Side-chain changes in a minibinder against an RNase III domain-containing protein

The binder covered a mostly helical surface of an RNase III domain-containing protein from leotiomyceta, where leucines and aromatic residues lay among charged and polar side chains. The binder had 64 residues and presented two helices joined by a loop. All structures and outcomes described here were computed, and none was measured.

Target sequence: MTERSVETILKYHFSNHELLEEALLAAGASVSSKDIQGDAKGNKRLALLGDSVLQEAVLEPWYNSKESTEEGHNRVKSLCGNKRLKEIAQRSGISDFIAKNPCQEGQVPQETAASTVEALVGAVYIDCGEDISKVHQVLEAIDFFKE

Starting binder sequence: NSSMSRREFERRDGELRREIAAARRELYRAVRDPSSTEAELARLHDRISELIYERFELIEKARQ

Structure prediction before any mutation:
């Protein structure tokens, strides 16, 4: 069986693997389980940075689209919204790699899945040296702009 | 007359792009600084969102 990895999903190789591990850590996981290492806030700070990077990354398609400001703003909110980000996490396979409390069952909560996608974007942004074009390549790898 | 010349648009858009980049660097530093508060991070993030919105408005005005 070929082993899947987040780097394979993103088509991106991290120079600093601690960023990748931080991005995959659900908030609260290390408090709930002593077997999980990391900060109690998990990936929330990386997700905040990643959200700002993601908002910028979706501006370019709007700029070329001739849509109104209202339509462009609504499109950015839709693409960066928690529902969409959860869908991306699920269909890309990212959800399977989230470090969370092992006693949690069922689907990953929407906010946790969305935060993980945002945190991965933030982690790539830091790791690649603040290169938005590299972030675009990662978004293409996960089919972010499709549907 | 509310029309915007191409040169004026390029100047204003360049200023906004630089402001957004600077604000994102500030958020980046704050995210990695253990002493940063949640309120500070939220303000920095919200500032970036405001600048992005201003850029959307500028682009629409220039297209009219």
């Amino acid at each position: 069986m070929t082993e899947r990895s987040v780097e394979t999903i993103l088509k991106y190789h991290f120079s600093n693997h601690e960023l990748l591990e931080e991005a995959l850590l659900a908030a609260g996981a290390s408090v709930s389980s002593k077997d999980i290492q990391g900060d109690a806030k998990g990936n929330k700070r990386l997700a905040l940075l990643g959200d700002s990077v993601l908002q910028e990354a979706v501006l370019e398609p709007w700029y070329n689209s001739k849509e109104s400001t209202e339509e462009g703003h609504n499109r950015v909110k839709s693409l960066c919204g928690n529902k969409r980000l959860k869908e991306i996490a699920q269909r890309s396979g990212i959800s399977d790699f989230i470090a969370k409390n092992p006693c949690q069952e069922g689907q990953v909560p929407q906010e946790t899945a969305a935060s993980t996608v945002e945190a991965l974007v933030g982690a790539v942004y830091i790791d690649c040296g603040e290169d938005i074009s590299k972030v675009h390549q990662v978004l293409e790898a996960i089919d972010f702009f499709k549907e | 007359n509310s029309s915007m010349s191409r040169r004026e648009f390029e100047r204003r858009d360049g200023e906004l792009r630089r402001e957004i980049a600077a604000a994102r660097r500030e958020l980046y530093r704050a995210v990695r600084d253990p002493s940063s508060t949640e309120a500070e991070l939220a303000r920095l993030h919200d500032r970036i969102s405001e600048l992005i919105y201003e850029r959307f408005e500028l682009i629409e005005k220039a297209r009219q």

Each step altered the running best, initially the starting design, and was compared with it. All changed positions are the binder's.

Step 1. V was changed to E at position 31 and S to T at position 49. V31 had rested against target R45, while S49 had only grazed target Q55. The calculation favored the pair, which became the running best. E31 stayed against target R45, bonded to it through its own backbone and hydrogen-bonded to the target backbone at L49, while T49 hydrogen-bonded to target Q55. These polar contacts may have helped, though neither change was tested alone.

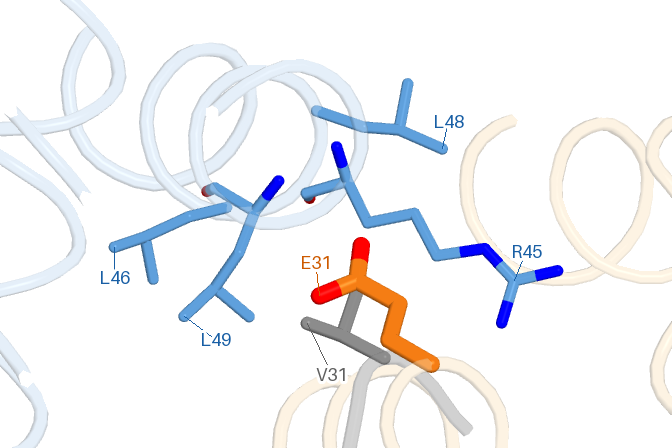
V to E at position 31 beside target R45, L46, L48 and L49, with the old side chain gray, the new one orange and target residues blue. Each close-up shows one of several predicted models, with close polar atoms joined by dashes; a bond that most other predictions lack is treated as absent in the text.

Step 2. The changes were Y to L at position 28, which had touched target L49 and I126, and E to L at position 31, which had engaged target R45 and L49. This variant was disfavored by the calculation. Neither leucine reached target L49, and binder R32 and E38 lost their salt bridges, either of which could explain the decline.

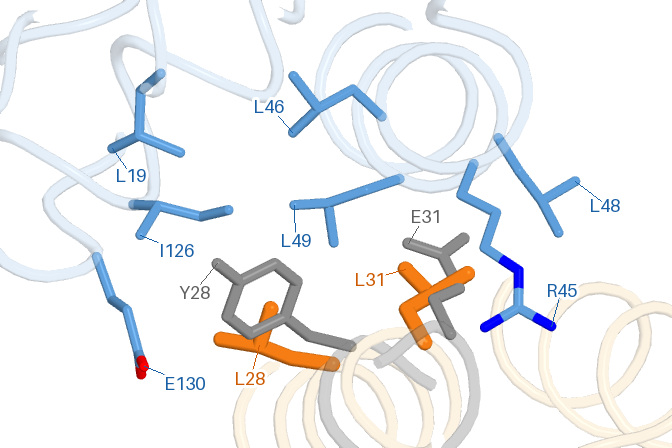
The leucines at positions 28 and 31 near target R45, L49 and I126.

Step 3. E became Q at position 38, and T reverted to S at position 49. The old residues had formed a salt bridge with target R45 and a hydrogen bond with target Q55, respectively. The calculation disfavored the result. Neutral Q38 found no lasting partner and S49 scarcely reached target Q55, so either loss may have mattered.

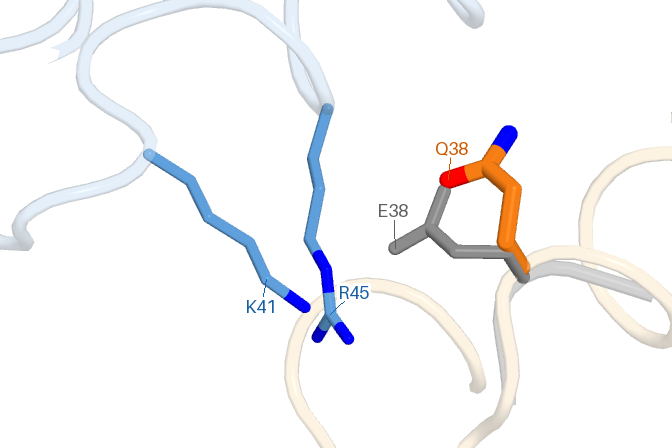
E to Q at position 38 with target K41 and R45.

Step 4. L was changed to Y at position 41, where it had lain against target R45. The substitution was disfavored. Y41 only brushed target R45 and L48, and binder D33 lost its backbone hydrogen bond to R45. The ring probably fitted this arginine less well than leucine had.

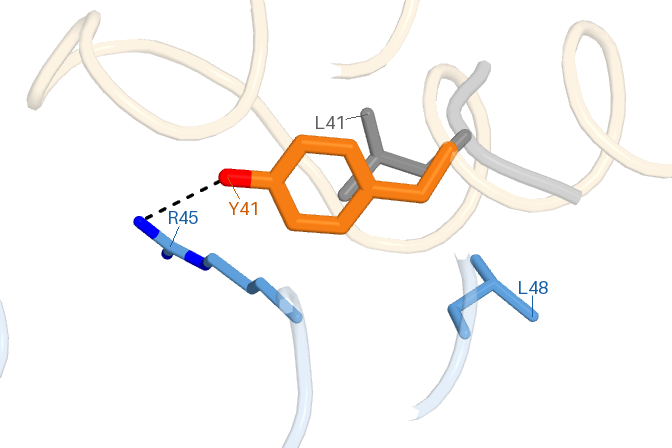
L to Y at position 41 with target R45 and L48.

Step 5. I was changed to V at position 52 and F to D at position 56. I52 had contacted target Q55 and E56; F56 had sat among target L59, W62, G72 and H73. The pair was strongly disfavored by the calculation. No reliable binding arrangement emerged. A carboxylate plausibly suited that largely nonpolar patch poorly, although V52 may have contributed.

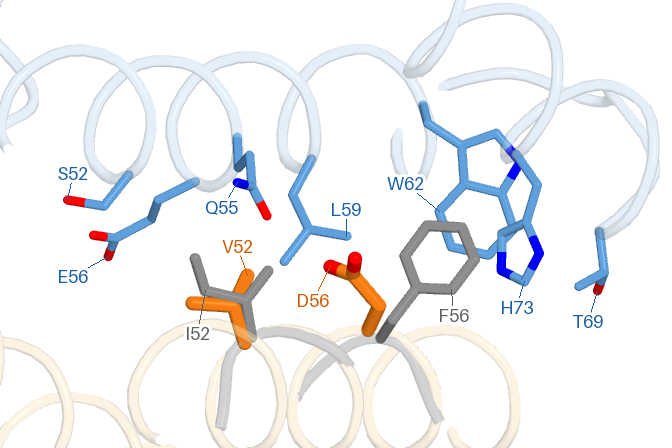
V52 and D56, overlaid on the earlier design's pose, near target Q55, E56, L59 and W62.

Step 6. This step combined I to L at position 20 with R to L at position 24. I20 had hardly met target E56. R24 had formed a salt bridge with it, hydrogen-bonded to target S52 and Y125, and lain along target L49 and V53. The calculation heavily disfavored the combination. L20 reached target E56, but L24 merely leaned on target S52 and Y125, suggesting that nonpolar contact could not replace arginine's polar network.

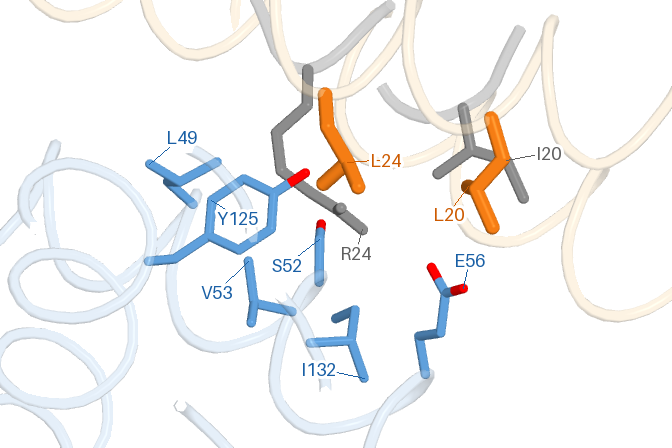
The leucines at positions 20 and 24 near target S52, E56 and Y125.

Step 7. L was changed to E at position 27, which had touched target L49, and E to D at position 38, the partner of target R45. Together they were disfavored by a wide margin. E27 met target L48 instead, and D38 made no persistent contact, probably being too short for the salt bridge. Binder Y28 and E31 also lost hold of target L49.

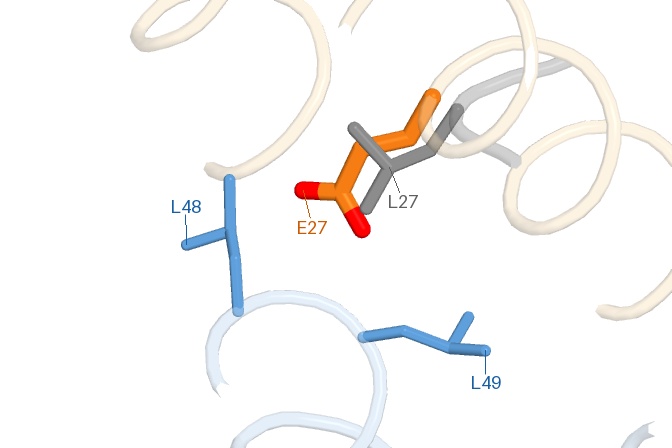
L to E at position 27 with target L48 and L49.

Step 8. L to E at position 27 was paired with E to I at position 31. Both old residues had contacted target L49, and E31 also target R45. The calculation showed no real preference, and the running best stood. E27 and I31 both rested against target L49, and I31 retained the backbone bond to target R45. Glutamate was thus tolerable at position 27 in this setting.

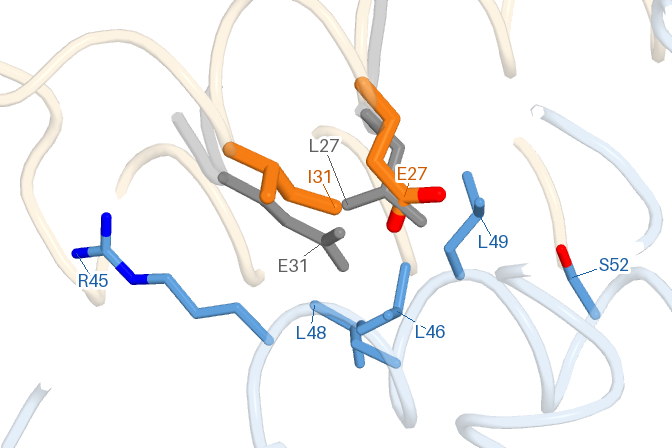
E27 and I31 near target R45, L48 and L49.

Step 9. The changes were R to W at position 24, which had linked target S52, E56 and Y125, and H to R at position 45, which had touched target L48 and hydrogen-bonded to target D51. The variant was strongly disfavored. Its placement on the target was uncertain, leaving no contacts to interpret. Tryptophan cannot form arginine's salt bridge, but the two effects could not be separated.

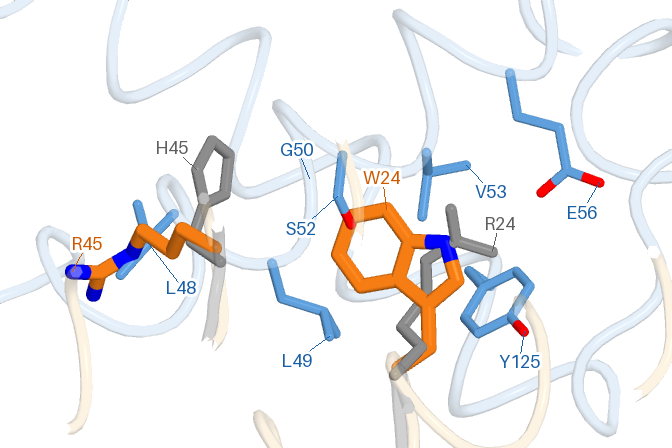
Binder W24 and R45, overlaid on the earlier design's pose, near target L48, S52, E56 and Y125.

Step 10. Y became L at position 28, beside target L49 and I126, and H became Y at position 45, beside target L48 and D51. The calculation disfavored this pair sharply. Y45 spread over target L48, D51 and S52 and hydrogen-bonded to D51 and Q55, yet L28 again missed target L49, and binder E31 and D33 each gave up a hydrogen bond. Those losses may have outweighed the gains.

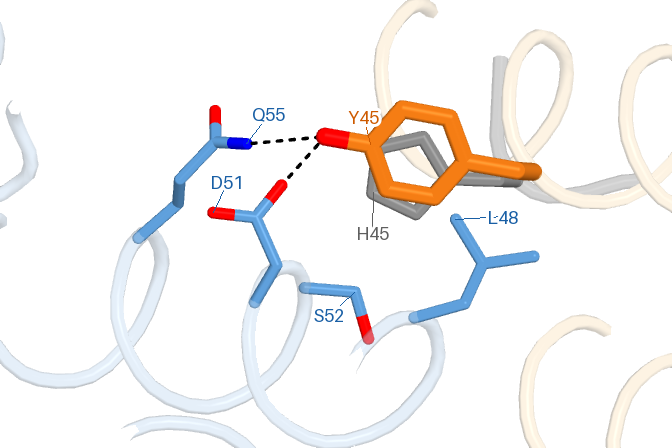
H to Y at position 45 with target L48, D51, S52 and Q55.

Step 11. R was changed to T at position 24, where it had reached target L49, S52, V53, E56 and Y125. Alone, this change was strongly disfavored by the calculation. T24 touched only target Y125. As in steps 6 and 9, the site appeared to need arginine's length, charge and hydrogen-bond donors.

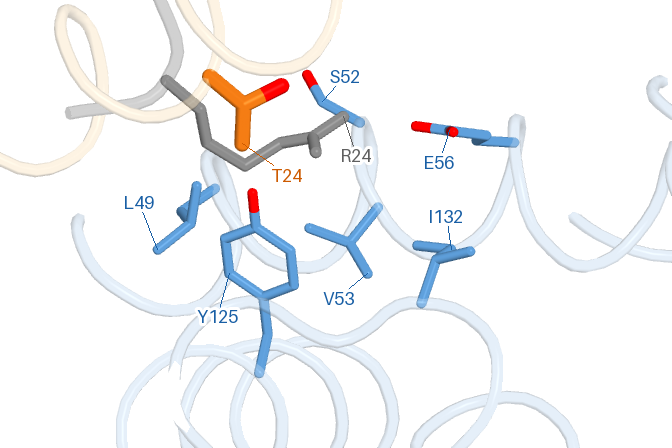
R to T at position 24 near target S52, E56 and Y125.

Step 12. A was changed to H at position 30, which had skimmed target R45, and E to F at position 31, which had bonded to target R45 and L49. The calculation disfavored the combination. H30 remained peripheral, while F31 lay against target R45, L46 and L49. Binder D33 and S36 lost their backbone bonds to target R45, perhaps because the added bulk displaced the loop.

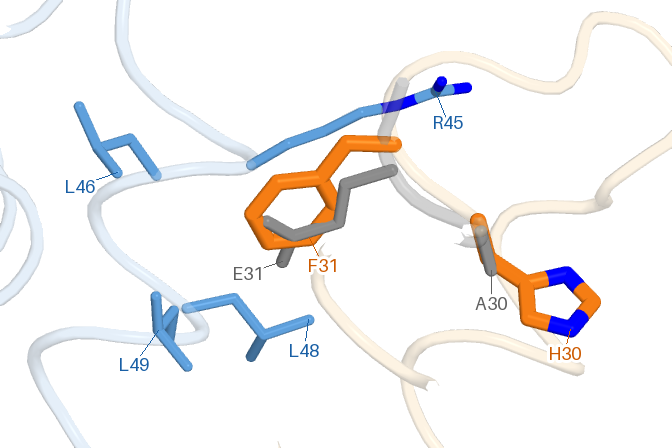
H30 and F31 near target R45, L46 and L49.

Step 13. R was changed to Y at both positions 32 and 55. These arginines had formed salt bridges with target E22 and E56, respectively, and R55 had also touched target L59. The double change was heavily disfavored. Y32 hydrogen-bonded to target E22 and touched target R45, whereas Y55 had no stable partner. Removing positive charge opposite these glutamates was a likely cause.

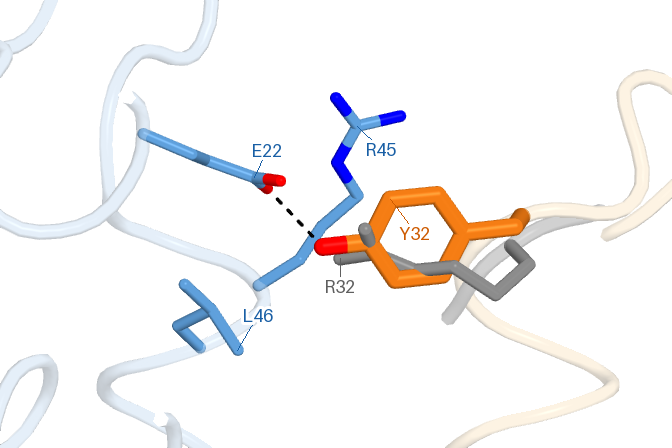
R to Y at position 32 with target E22, R45 and L46.

Step 14. Y became Q at position 28, which had contacted target L49 and I126, and E reverted to V at position 31, which had engaged target R45 and L49. The variant was neither favored nor disfavored and was not retained. Q28 preserved the tyrosine's contacts and hydrogen-bonded to target E130, possibly offsetting the bonds lost by V31, which simply rested on target R45.

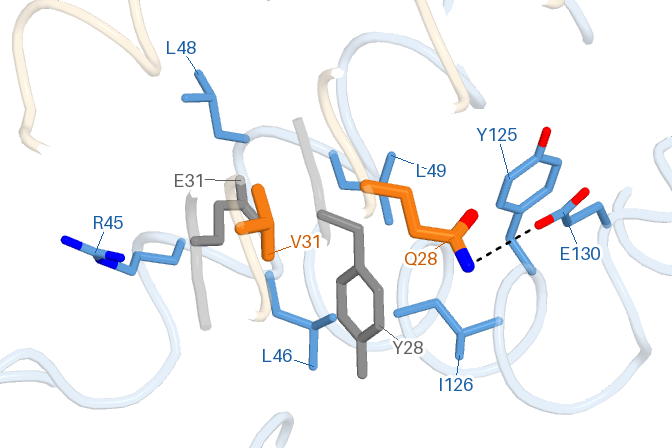
Q28 and V31 near target R45, L49, I126 and E130.

Step 15. F was changed to M at position 56, amid target L59, W62, G72 and H73. This change was favored by the calculation and carried forward. M56 kept those contacts and added target T69, whose backbone gained a hydrogen bond from binder E60. The flexible, nonpolar chain probably conformed to this patch better than a rigid ring.

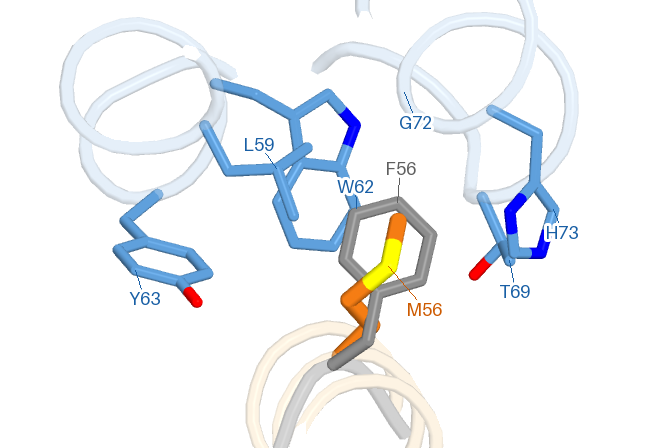
F to M at position 56 near target L59, W62, T69, G72 and H73.

Step 16. The changes were L to H at position 27, which had touched target L48 and L49, and E to D at position 50, which had no regular target partner. The calculation strongly disfavored them. H27 retained only target L48, D50 remained unengaged, and binder E31, D33 and S36 lost hydrogen bonds. The region around the loop may have loosened, although the contacts did not show which change was responsible.

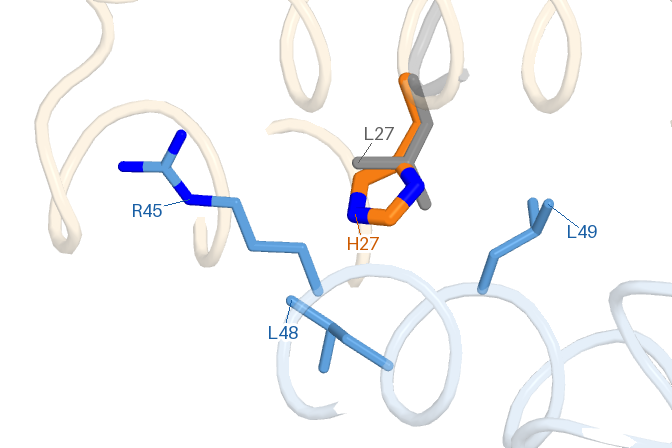
L to H at position 27 with target R45, L48 and L49.

Step 17. L was changed to A at position 41, next to target R45. Alanine was disfavored. It made only glancing contact with target L48, and target R45 lost its bonds to binder D33 and E38. With step 4, this suggested that a medium-sized nonpolar side chain held the arginine in place.

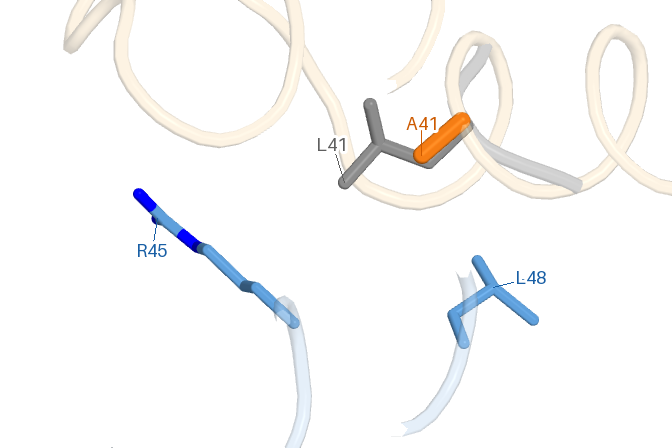
L to A at position 41 with target R45 and L48.

Step 18. L became H at position 27, beside target L48 and L49, and Y became V at position 28, beside target L49 and I126. The calculation was essentially indifferent, and the running best was kept. Here H27 touched both leucines, and V28 reached target L49, Y125, I126 and E130. Preserved contact with L49 may explain the contrast with step 16.

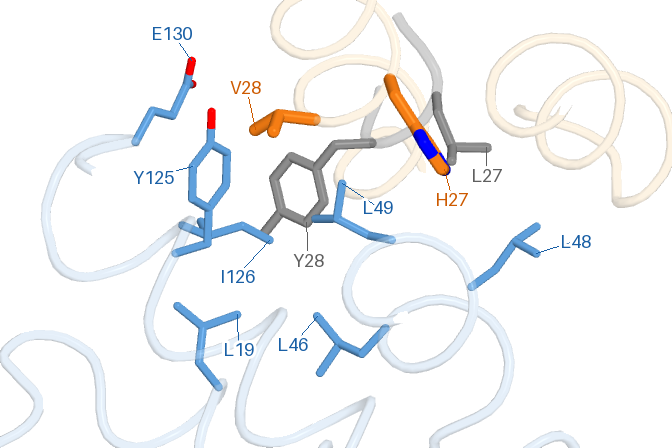
H27 and V28 near target L48, L49, Y125, I126 and E130.

The best design overall came from step 15 and carried E31, T49 and M56. It was strongly favored over the start, with a confidently predicted interface, although the T49 bond to target Q55 was not evident in it.

Final binder sequence: NSSMSRREFERRDGELRREIAAARRELYRAERDPSSTEAELARLHDRITELIYERMELIEKARQ

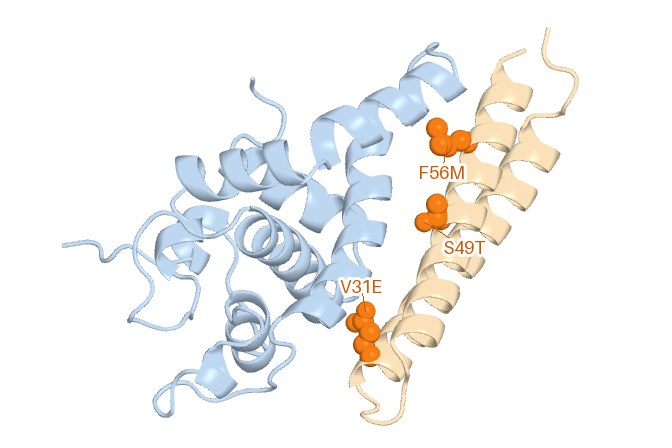
The final complex, with the target pale blue, the binder pale orange and side chains differing from the start as orange spheres.

The predictions favored arginine at binder position 24, spanning target S52 and E56, and nonpolar methionine at position 56, against target L59, W62 and T69. Around target R45, they favored leucine at position 41 over larger tyrosine or smaller alanine, with the loop's backbone bonds intact. Paired changes gave weaker support for glutamate at position 38, arginines at positions 32 and 55 opposite target glutamates, and histidine at position 45 near target D51. Positions 27, 28 and 31 tolerated some variety when 27 and 28 both still touched target L49. The calculations argued against replacing binder R24, placing an acid at position 56, or trading salt bridges and loop hydrogen bonds for extra bulk.